Nanobody variants against mouse ribosomal protein eL31

A proline, set in a loop just beyond a lysine-rich helix, marks the site considered here on the mouse large ribosomal subunit protein eL31. The binder is a nanobody (VHH). Every structure and every effect on binding is predicted by computer, not measured.

Target sequence: MAPAKKGGEKKKGRSAINEVVTREYTINIHKRIHGVGFKKRAPRALKEIRKFAMKEMGTPDVRIDTRLNKAVWAKGIRNVPYRIRVRLSRKRNEDEDSPNKLYTLVTYVPVTTFKNLQTVNVDEN

Starting nanobody: QLQLVESGGGLVQAGGSMRLSCAASRNIADMMMGWHRQAPGKQRELVAKIIAEFTDYADSVKGRFTISRDNTKNTVYLQMNSLKVEDTAVYYCAAVEDGPDYDYWGQGTQVTVSS

Modelled complex:
């Protein structure tokens, strides 16, 4: 049986659907790609970022912003960042007939340090 | 590359309960899993989906059906309570690994609800 996760509150008190939300996270890339062959590290890092976003936001439709893609590839296929700061924005899918009413956009947040960075909600106006 | 096998279907009287299982051939913990159904002459429709701890249901089954999974057994379940004749359909297990669309489908299991 999988252990209960943070999403349990959302399942009990309110549905995790139709909620637009934006949060910033620091993703520990090196732990997520431990053991991956050097020639596959950058593509695998993007896959792990996508999986992270899917699990945190509850949407299968995850879209990676170009600047995030470039940040992961910046030093070549082998030299991916150990950590990366991202902004996950769950947004309404404009295709009303799609079975996926929400999607998540993952954008890059440039930082000079990761010290004391916490997961935070971001005010969208 | 991923095989999904549904089981647990059959005949049940209206008001009854039934549990469907979907066994996966490999680890599904990082995937969105879903149950869909197709009644005769109708389009296939989403019944329930689960990704991590998030669940979502079609309005027609909300409160009666529960999706769950056991990642140690690579198995997804659909508990169906208070069954109605309208729930009669072939039920399919499906998975999304990467992207917005279902990548893998099972062969389906028949559920028939008699009055």
């Amino acid at each position: 049986m999988a252990p209960a996760k943070k999403g349990g509150e959302k399942k009990k008190g309110r549905s995790a659907i139709n909620e637009v939300v934006t949060r910033e996270y620091t993703i520990n890339i090196h732990k997520r790609i431990h053991g991956v062959g050097f020639k596959k590290r950058a593509p695998r890092a993007l896959k792990e970022i996508r999986k992270f976003a899917m699990k945190e936001m509850g949407t299968p439709d995850v879209r990676i912003d170009t600047r995030l893609n470039k940040a992961v590839w910046a030093k070549g296929i082998r030299n991916v960042p150990y950590r990366i700061r991202v902004r996950l924005s769950r947004k309404r899918n404009e295709d009303e007939d799609s079975p996926n009413k929400l999607y998540t956009l993952v954008t890059y947040v440039p930082v000079t340090t990761f010290k004391n960075l916490q997961t935070v909600n971001v005010d969208e106006n | 590359q991923l095989q999904l096998v549904e089981s647990g279907g059959g005949l049940v009287q209206a008001g009854g309960s039934m549990r469907l299982s979907c066994a996966a051939s490999r680890n599904i913990a990082d995937m969105m899993m879903g149950w869909h159904r197709q009644a005769p002459g109708k389009q296939r429709e989403l019944v329930a989906k689960i990704i991590a701890e998030f669940t979502d249901y079609a309005d027609s089954v909300k409160g009666r059906f529960t999706i769950s999974r056991d990642n140690t057994k690579n198995t997804v379940y659909l508990q169906m309570n208070s069954l109605k004749v309208e729930d009669t359909a072939v039920y399919y297990c499906a998975a999304v690994e990467d992207g917005p669309d279902y990548d893998y489908w099972g062969q389906g299991t028949q559920v028939t609800v008699s009055s």

Residues are numbered sequentially along each chain, not by an antibody scheme. Each design is compared with the parent sequence, meaning the best variant up to that point.

Design 1. Due to A52→G in CDR2, the predicted interaction is greatly reinforced. The starting nanobody cannot be placed reliably on the target, whereas this variant settles with G52 just grazing target K55. Glycine offers almost no contact of its own, so the gain may come from removing a methyl group at a tight spot or from allowing a backbone shape that alanine resists. This design becomes the parent sequence.

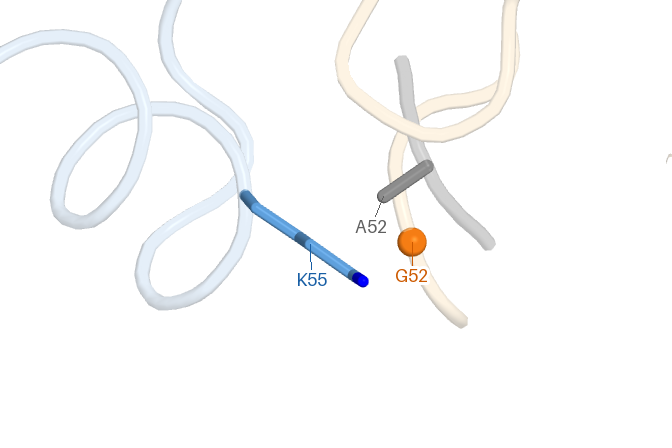
A52→G beside target K55, with the old side chain in gray, the new one in orange and the target in blue. Throughout, dashed lines are the polar contacts of just the one model drawn; the discussion ignores those that don't recur across predictions.

Design 2. It seems that M31→F in CDR1, when placed in the parent sequence, is unfavorable to predicted binding. Binder M31 lightly brushes target M54, while the phenylalanine finds no lasting partner. Binder M32 gains packing against target M54, and binder E97 gains packing and a salt bridge with target K47. However, binder D98 loses its salt bridge to target R50 and binder P100 leaves target D61, suggesting that the rigid ring shifts how the loops sit. M31 stays.

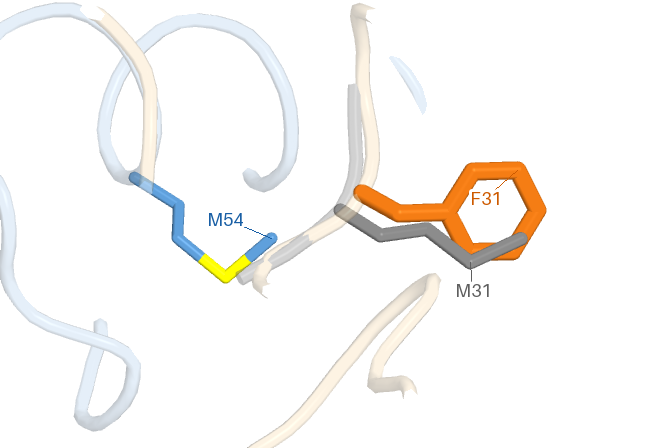
M31→F, shown with target M54.

Design 3. Under the M32→F variant, interaction with the target is expected to be essentially unaffected. This CDR1 methionine rests on target P60, and the phenylalanine covers both T59 and P60. Binder E53 and F54 also come to lie against target R14, with E53 forming a salt bridge, while the bridge from binder D98 to target R50 disappears. The target loop appears to accept an aromatic ring here, but there is no net advantage and the edit is not carried forward.

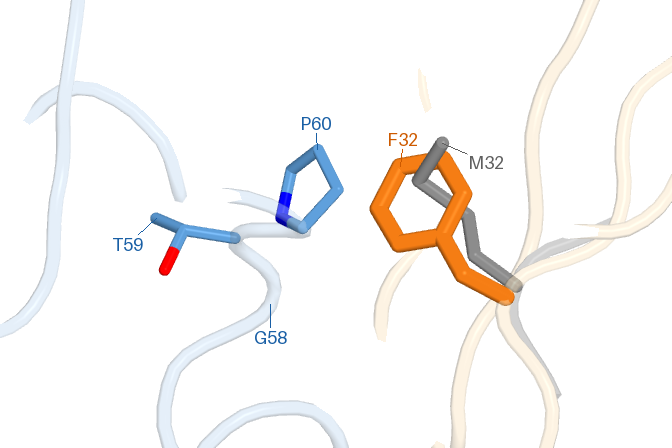
M32→F, shown with target G58, T59 and P60.

Design 4. Due to I51→Y in CDR2, the modelled interaction is severely undermined. Binder I51 nestles against target M54, K55 and G58, where the helix gives way to the loop. With tyrosine, the complex has no dependable arrangement. A compact aliphatic side chain suits this patch, and a long ring with a polar tip probably cannot fit the same space. The parent sequence keeps I51.

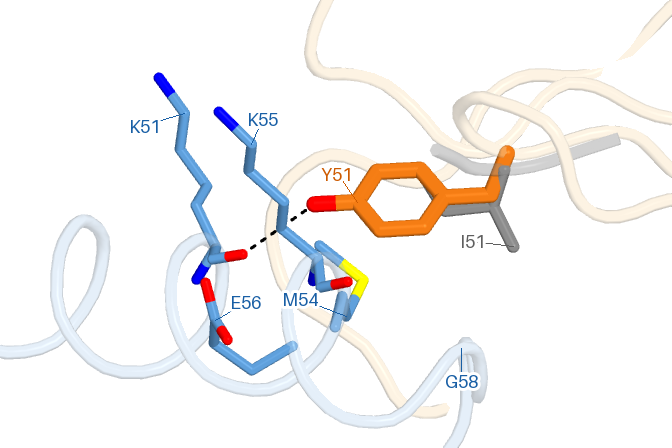
I51→Y, shown with target K51, M54, K55, E56 and G58.

Design 5. The CDR2 edit E53→G seems inconsequential for predicted binding. Neither residue holds a persistent contact with the target. Elsewhere, binder F54 meets target A16 and binder E97 meets target K47, while binder K62 approaches the like charge of target R14 and binder D98 loses its salt bridge to target R50. These shifts may offset one another, and the glutamate itself appears to contribute little. The edit is set aside.

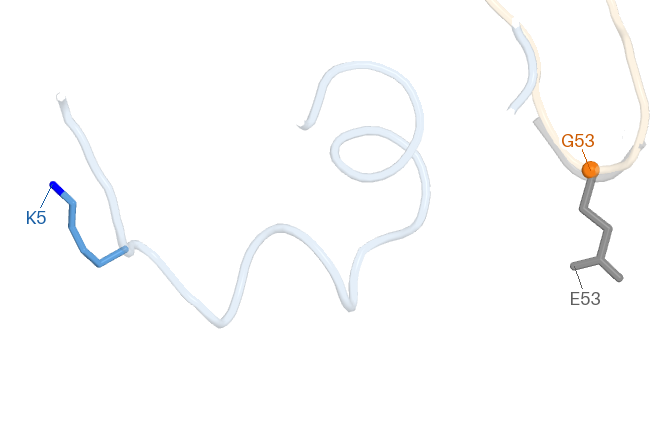
E53→G, shown with target K5.

Design 6. Under the I51→V variant, interaction with the target is predicted to be disfavored. Valine still reaches target M54 and G58 but no longer K55. Binder F54 also loses target E56, and binder D98 loses its bridge to target R50. New packing of binder M32 on target M54 and T59, and a salt bridge from binder E53 to target K11, do not compensate. Taken with the tyrosine result, this suggests a space sized for isoleucine, which is retained.

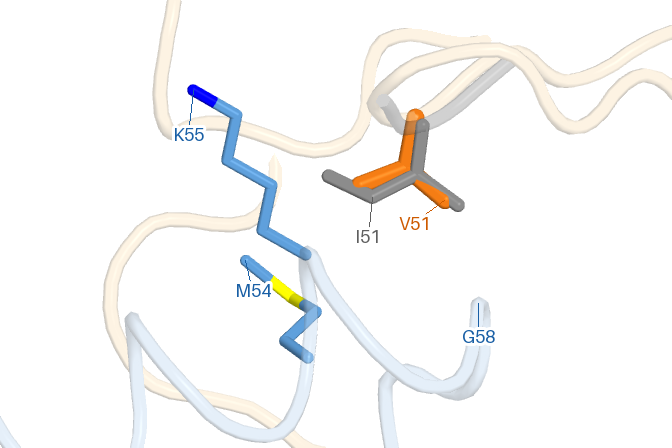
I51→V, shown with target M54, K55 and G58.

Design 7. Due to P100→N in CDR3, the computed interaction is sharply weakened. Binder P100 lies against target D61, and with asparagine in its place the nanobody has no well-defined position on the target. Proline both presents a small nonpolar ring and restricts the backbone, so the edit may cost a packing surface, the shape of CDR3, or both. It is not kept.

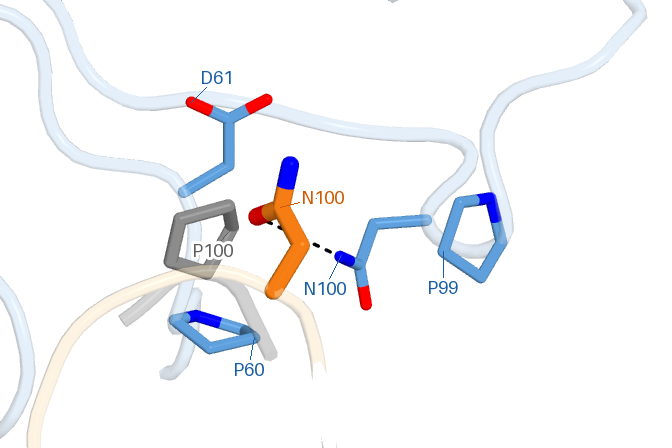
Binder P100→N, shown with target P60, D61, P99 and N100.

Design 8. It seems that P100→Q, when placed in the parent sequence, is highly unfavorable to predicted binding. The proline's contact with target D61 again gives way to an uncertain complex. Glutamine reaches farther than asparagine and could in principle donate a hydrogen bond to aspartate, yet the extra length brings no rescue. This points to the loss of proline as the likely cause, and P100 stays.

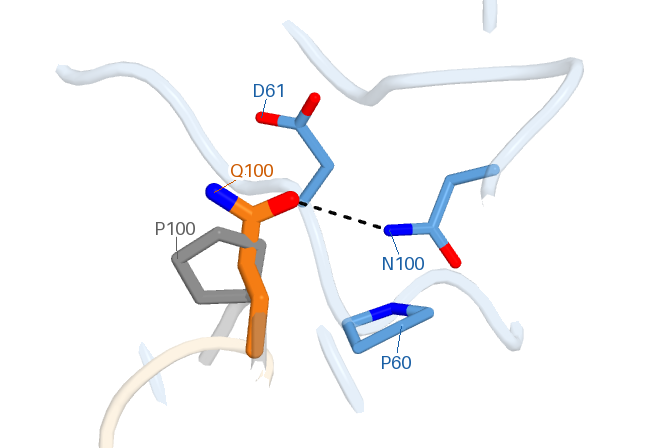
Binder P100→Q, shown with target P60, D61 and N100.

Design 9. Under the T55→E variant, interaction with the target is expected to be slightly favored. The CDR2 threonine has no regular partner, and the glutamate only skims target I17. Its binder neighbors E53 and F54 gain packing against target R14. Added negative charge may help attract that arginine, although E55 forms no salt bridge with it, so the explanation is tentative. The edit joins G52 in the parent sequence.

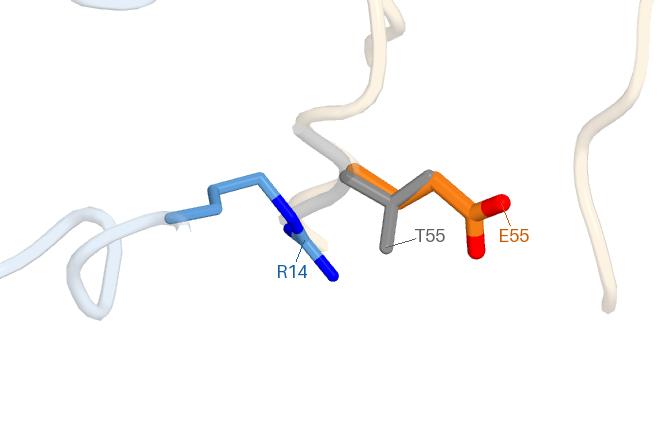
T55→E, shown with target R14.

Design 10. Due to F54→Q in CDR2, the predicted interaction is heavily undermined. Binder F54 spreads across target R14, I17, E56, M57 and G58, whereas the glutamine variant cannot be positioned with confidence. The flat, nonpolar ring suits the isoleucine, the methionine and the exposed backbone around the glycine. A flexible, polar amide is probably a poor replacement for that surface, and the edit is dropped.

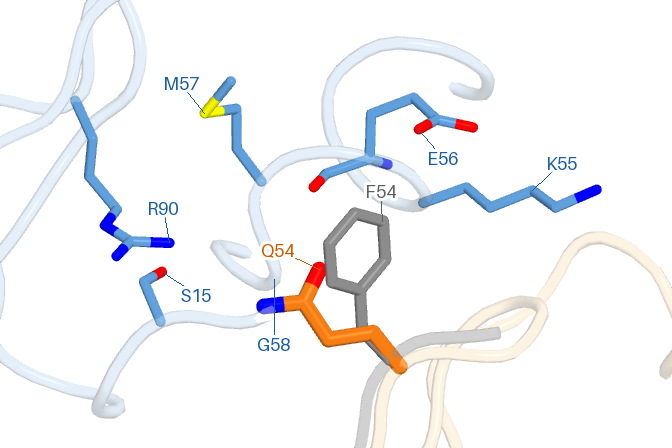
F54→Q, with the old binder laid onto the new pose, shown with target S15, K55, E56, M57, G58 and R90.

Design 11. Placed in the parent sequence, F54→Y appears unfavorable to modelled binding. Tyrosine keeps the packing on target I17, M57 and G58 and adds a hydrogen bond to the backbone of target E56, but no longer packs against that residue or R14. Binder E55 takes over from E53 against target R14 and forms a salt bridge there. Meanwhile, binder D30 nears the like charge of target E48, and binder D98 parts from target R50. The new polar bonds apparently do not repay the cost of accommodating the hydroxyl, so F54 stays.

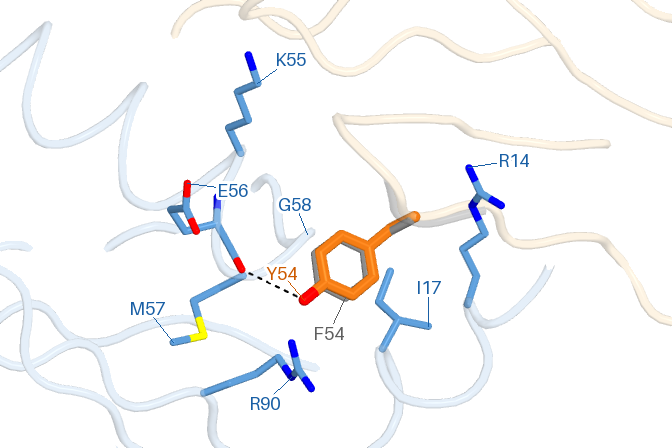
F54→Y, shown with target R14, I17, K55, E56, M57, G58 and R90.

Design 12. Under the I51→Y variant, now alongside binder E55, the computed interaction is strongly disfavored. The isoleucine's fit against target M54, K55 and G58 is once more replaced by a complex with no trustworthy geometry. The nearby glutamate does not seem to make room for the ring, which supports a local limit on size. I51 is retained.

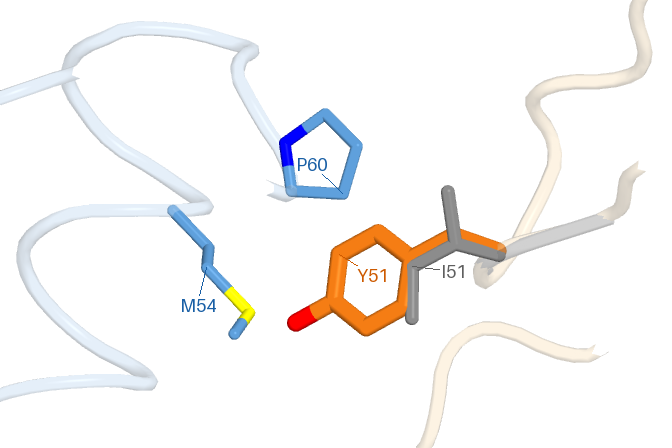
I51→Y, with the old binder laid onto the new pose, shown with target M54 and P60.

Design 13. Due to V96→F in CDR3, predicted binding is much weaker. Binder V96 sits against target P60, which binder M32 also contacts, and the phenylalanine variant finds no settled placement. Both side chains are hydrophobic, so size or shape is the likelier problem: a ring may crowd the target loop where valine fits closely. The edit is discarded.

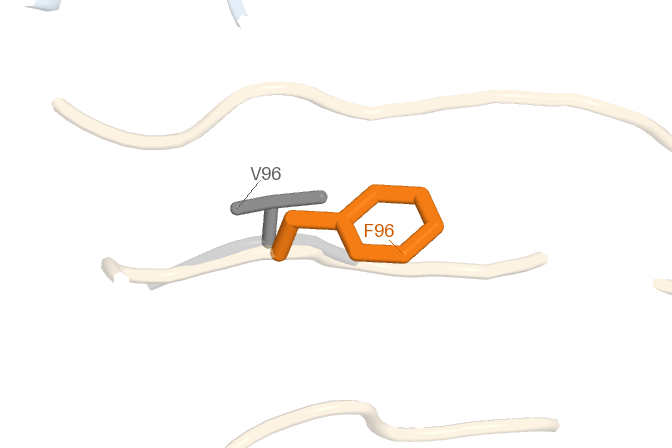
V96→F, with the old binder laid onto the new pose and no target residue near enough to be drawn.

Design 14. It seems that P100→I is very unfavorable to binding in the model. The parent's proline leans on target D61, while the isoleucine variant yields no reliable complex. A nonpolar replacement thus fares as poorly as the amides, suggesting that hydrophobicity is not enough and that proline's ring shape or backbone constraint matters. P100 remains.

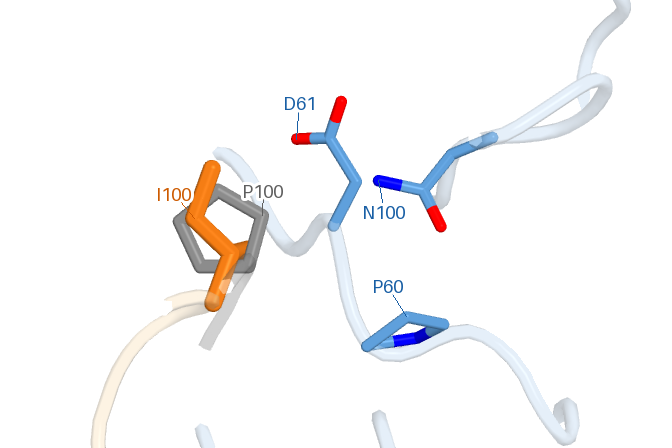
Binder P100→I, shown with target P60, D61 and N100.

Design 15. Under the M32→L variant, interaction with the target is predicted to be greatly disfavored. Methionine contacts target P60, but with leucine the nanobody's placement becomes uncertain. Because phenylalanine is tolerated here, bulk alone cannot be the reason. Leucine's branched tip might fit less well than a flexible chain or a flat ring, though the contacts do not settle this. M32 is kept.

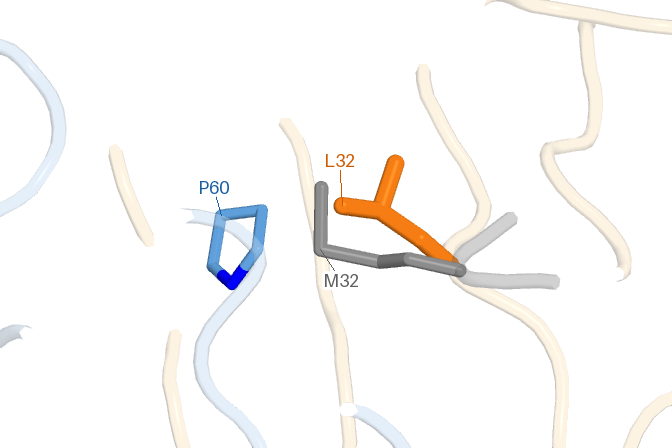
M32→L, shown with target P60.

Design 16. Due to A29→D in CDR1, the modelled interaction is reinforced. Alanine makes only glancing contact with target K55, whereas aspartate forms a salt bridge with it. Binder M32 gains packing on target M54 and binder E97 on target K47, while binder E53 and F54 release target R14. Pairing a carboxylate with a lysine of this positively charged helix plausibly drives the gain, and the R14 packing appears dispensable. D29 enters the parent sequence.

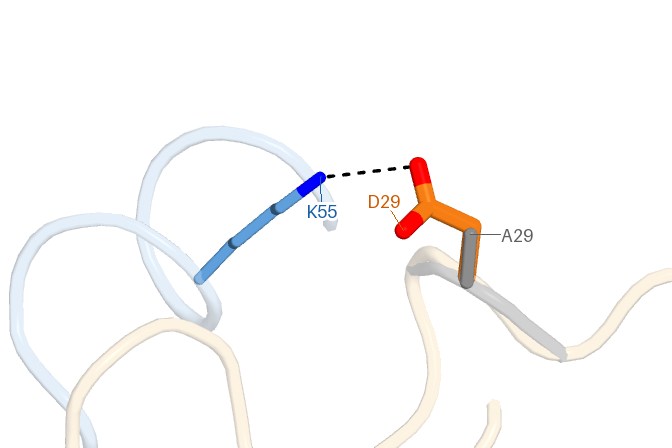
A29→D, with the old binder laid onto the new pose, shown with target K55.

Design 17. It seems that E55→I, when placed in the parent sequence, is inconsequential for predicted binding. In this parent, binder E55 has no stable contact, and isoleucine merely brushes target I17. That an acid and a hydrocarbon perform alike suggests a position on the rim of the interface, consistent with the small effect of T55→E. E55 stays.

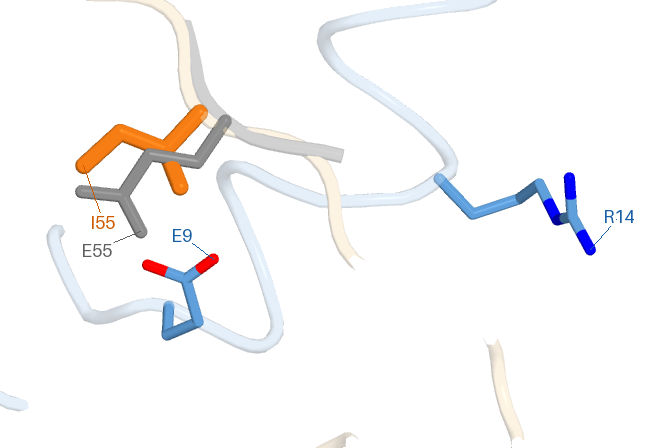
E55→I, shown with target E9 and R14.

Design 18. Under the M31→F variant, now combined with binder D29 and E55, the interaction is expected to be strongly disfavored. Both side chains only graze target M54, so the damage seems indirect. Binder D30 loses its salt bridge to target K55, binder F54 comes off target E56, and binder P100 leaves target D61, as it does in design 2. A backbone hydrogen bond between binder E53 and target R14, with packing of binder F54 on R14 and binder D98 on target R50, does not make up the difference. The edit is not kept.

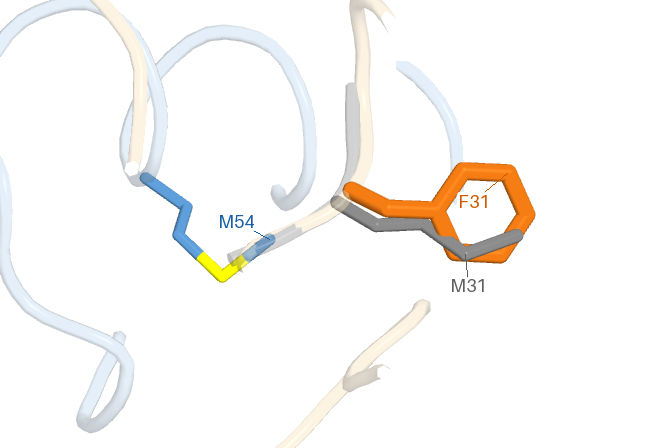
M31→F, shown with target M54.

The best variant overall is design 16, which carries A29→D + A52→G + T55→E. It ranks far above the start in predicted binding, and its interface is modelled with moderate confidence.

Final nanobody: QLQLVESGGGLVQAGGSMRLSCAASRNIDDMMMGWHRQAPGKQRELVAKIIGEFEDYADSVKGRFTISRDNTKNTVYLQMNSLKVEDTAVYYCAAVEDGPDYDYWGQGTQVTVSS

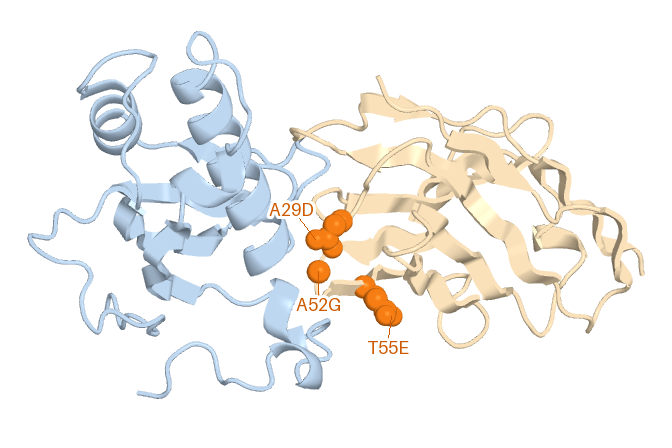
The whole final complex, with the target in pale blue, the binder in pale orange and the side chains that differ from the start as orange spheres.

The predictions favor a closely fitted nonpolar core around the end of the target helix and the following loop. Binder I51 covers target M54, K55 and G58, and binder F54 covers target I17, E56, M57 and G58. Binder M32 and V96 both meet target M54 and P60, while binder P100 rests on target D61. Glycine is preferred to alanine at binder position 52, probably for clearance or backbone freedom.

Around that core, the predictions favor acidic side chains facing the target's basic ones: binder D29 and D30 with target K55, binder E97 with target K47, and binder D98 with target R50. Of these, only D29 is tested by an edit of its own, and the D98 bridge can vanish without a net penalty. Binder positions 53 and 55 tolerate change. The edits to avoid, on these predictions, are aromatic rings at binder positions 31, 51 and 96, a shorter side chain at 51, leucine at 32, added polarity at 54, and replacement of the proline at 100.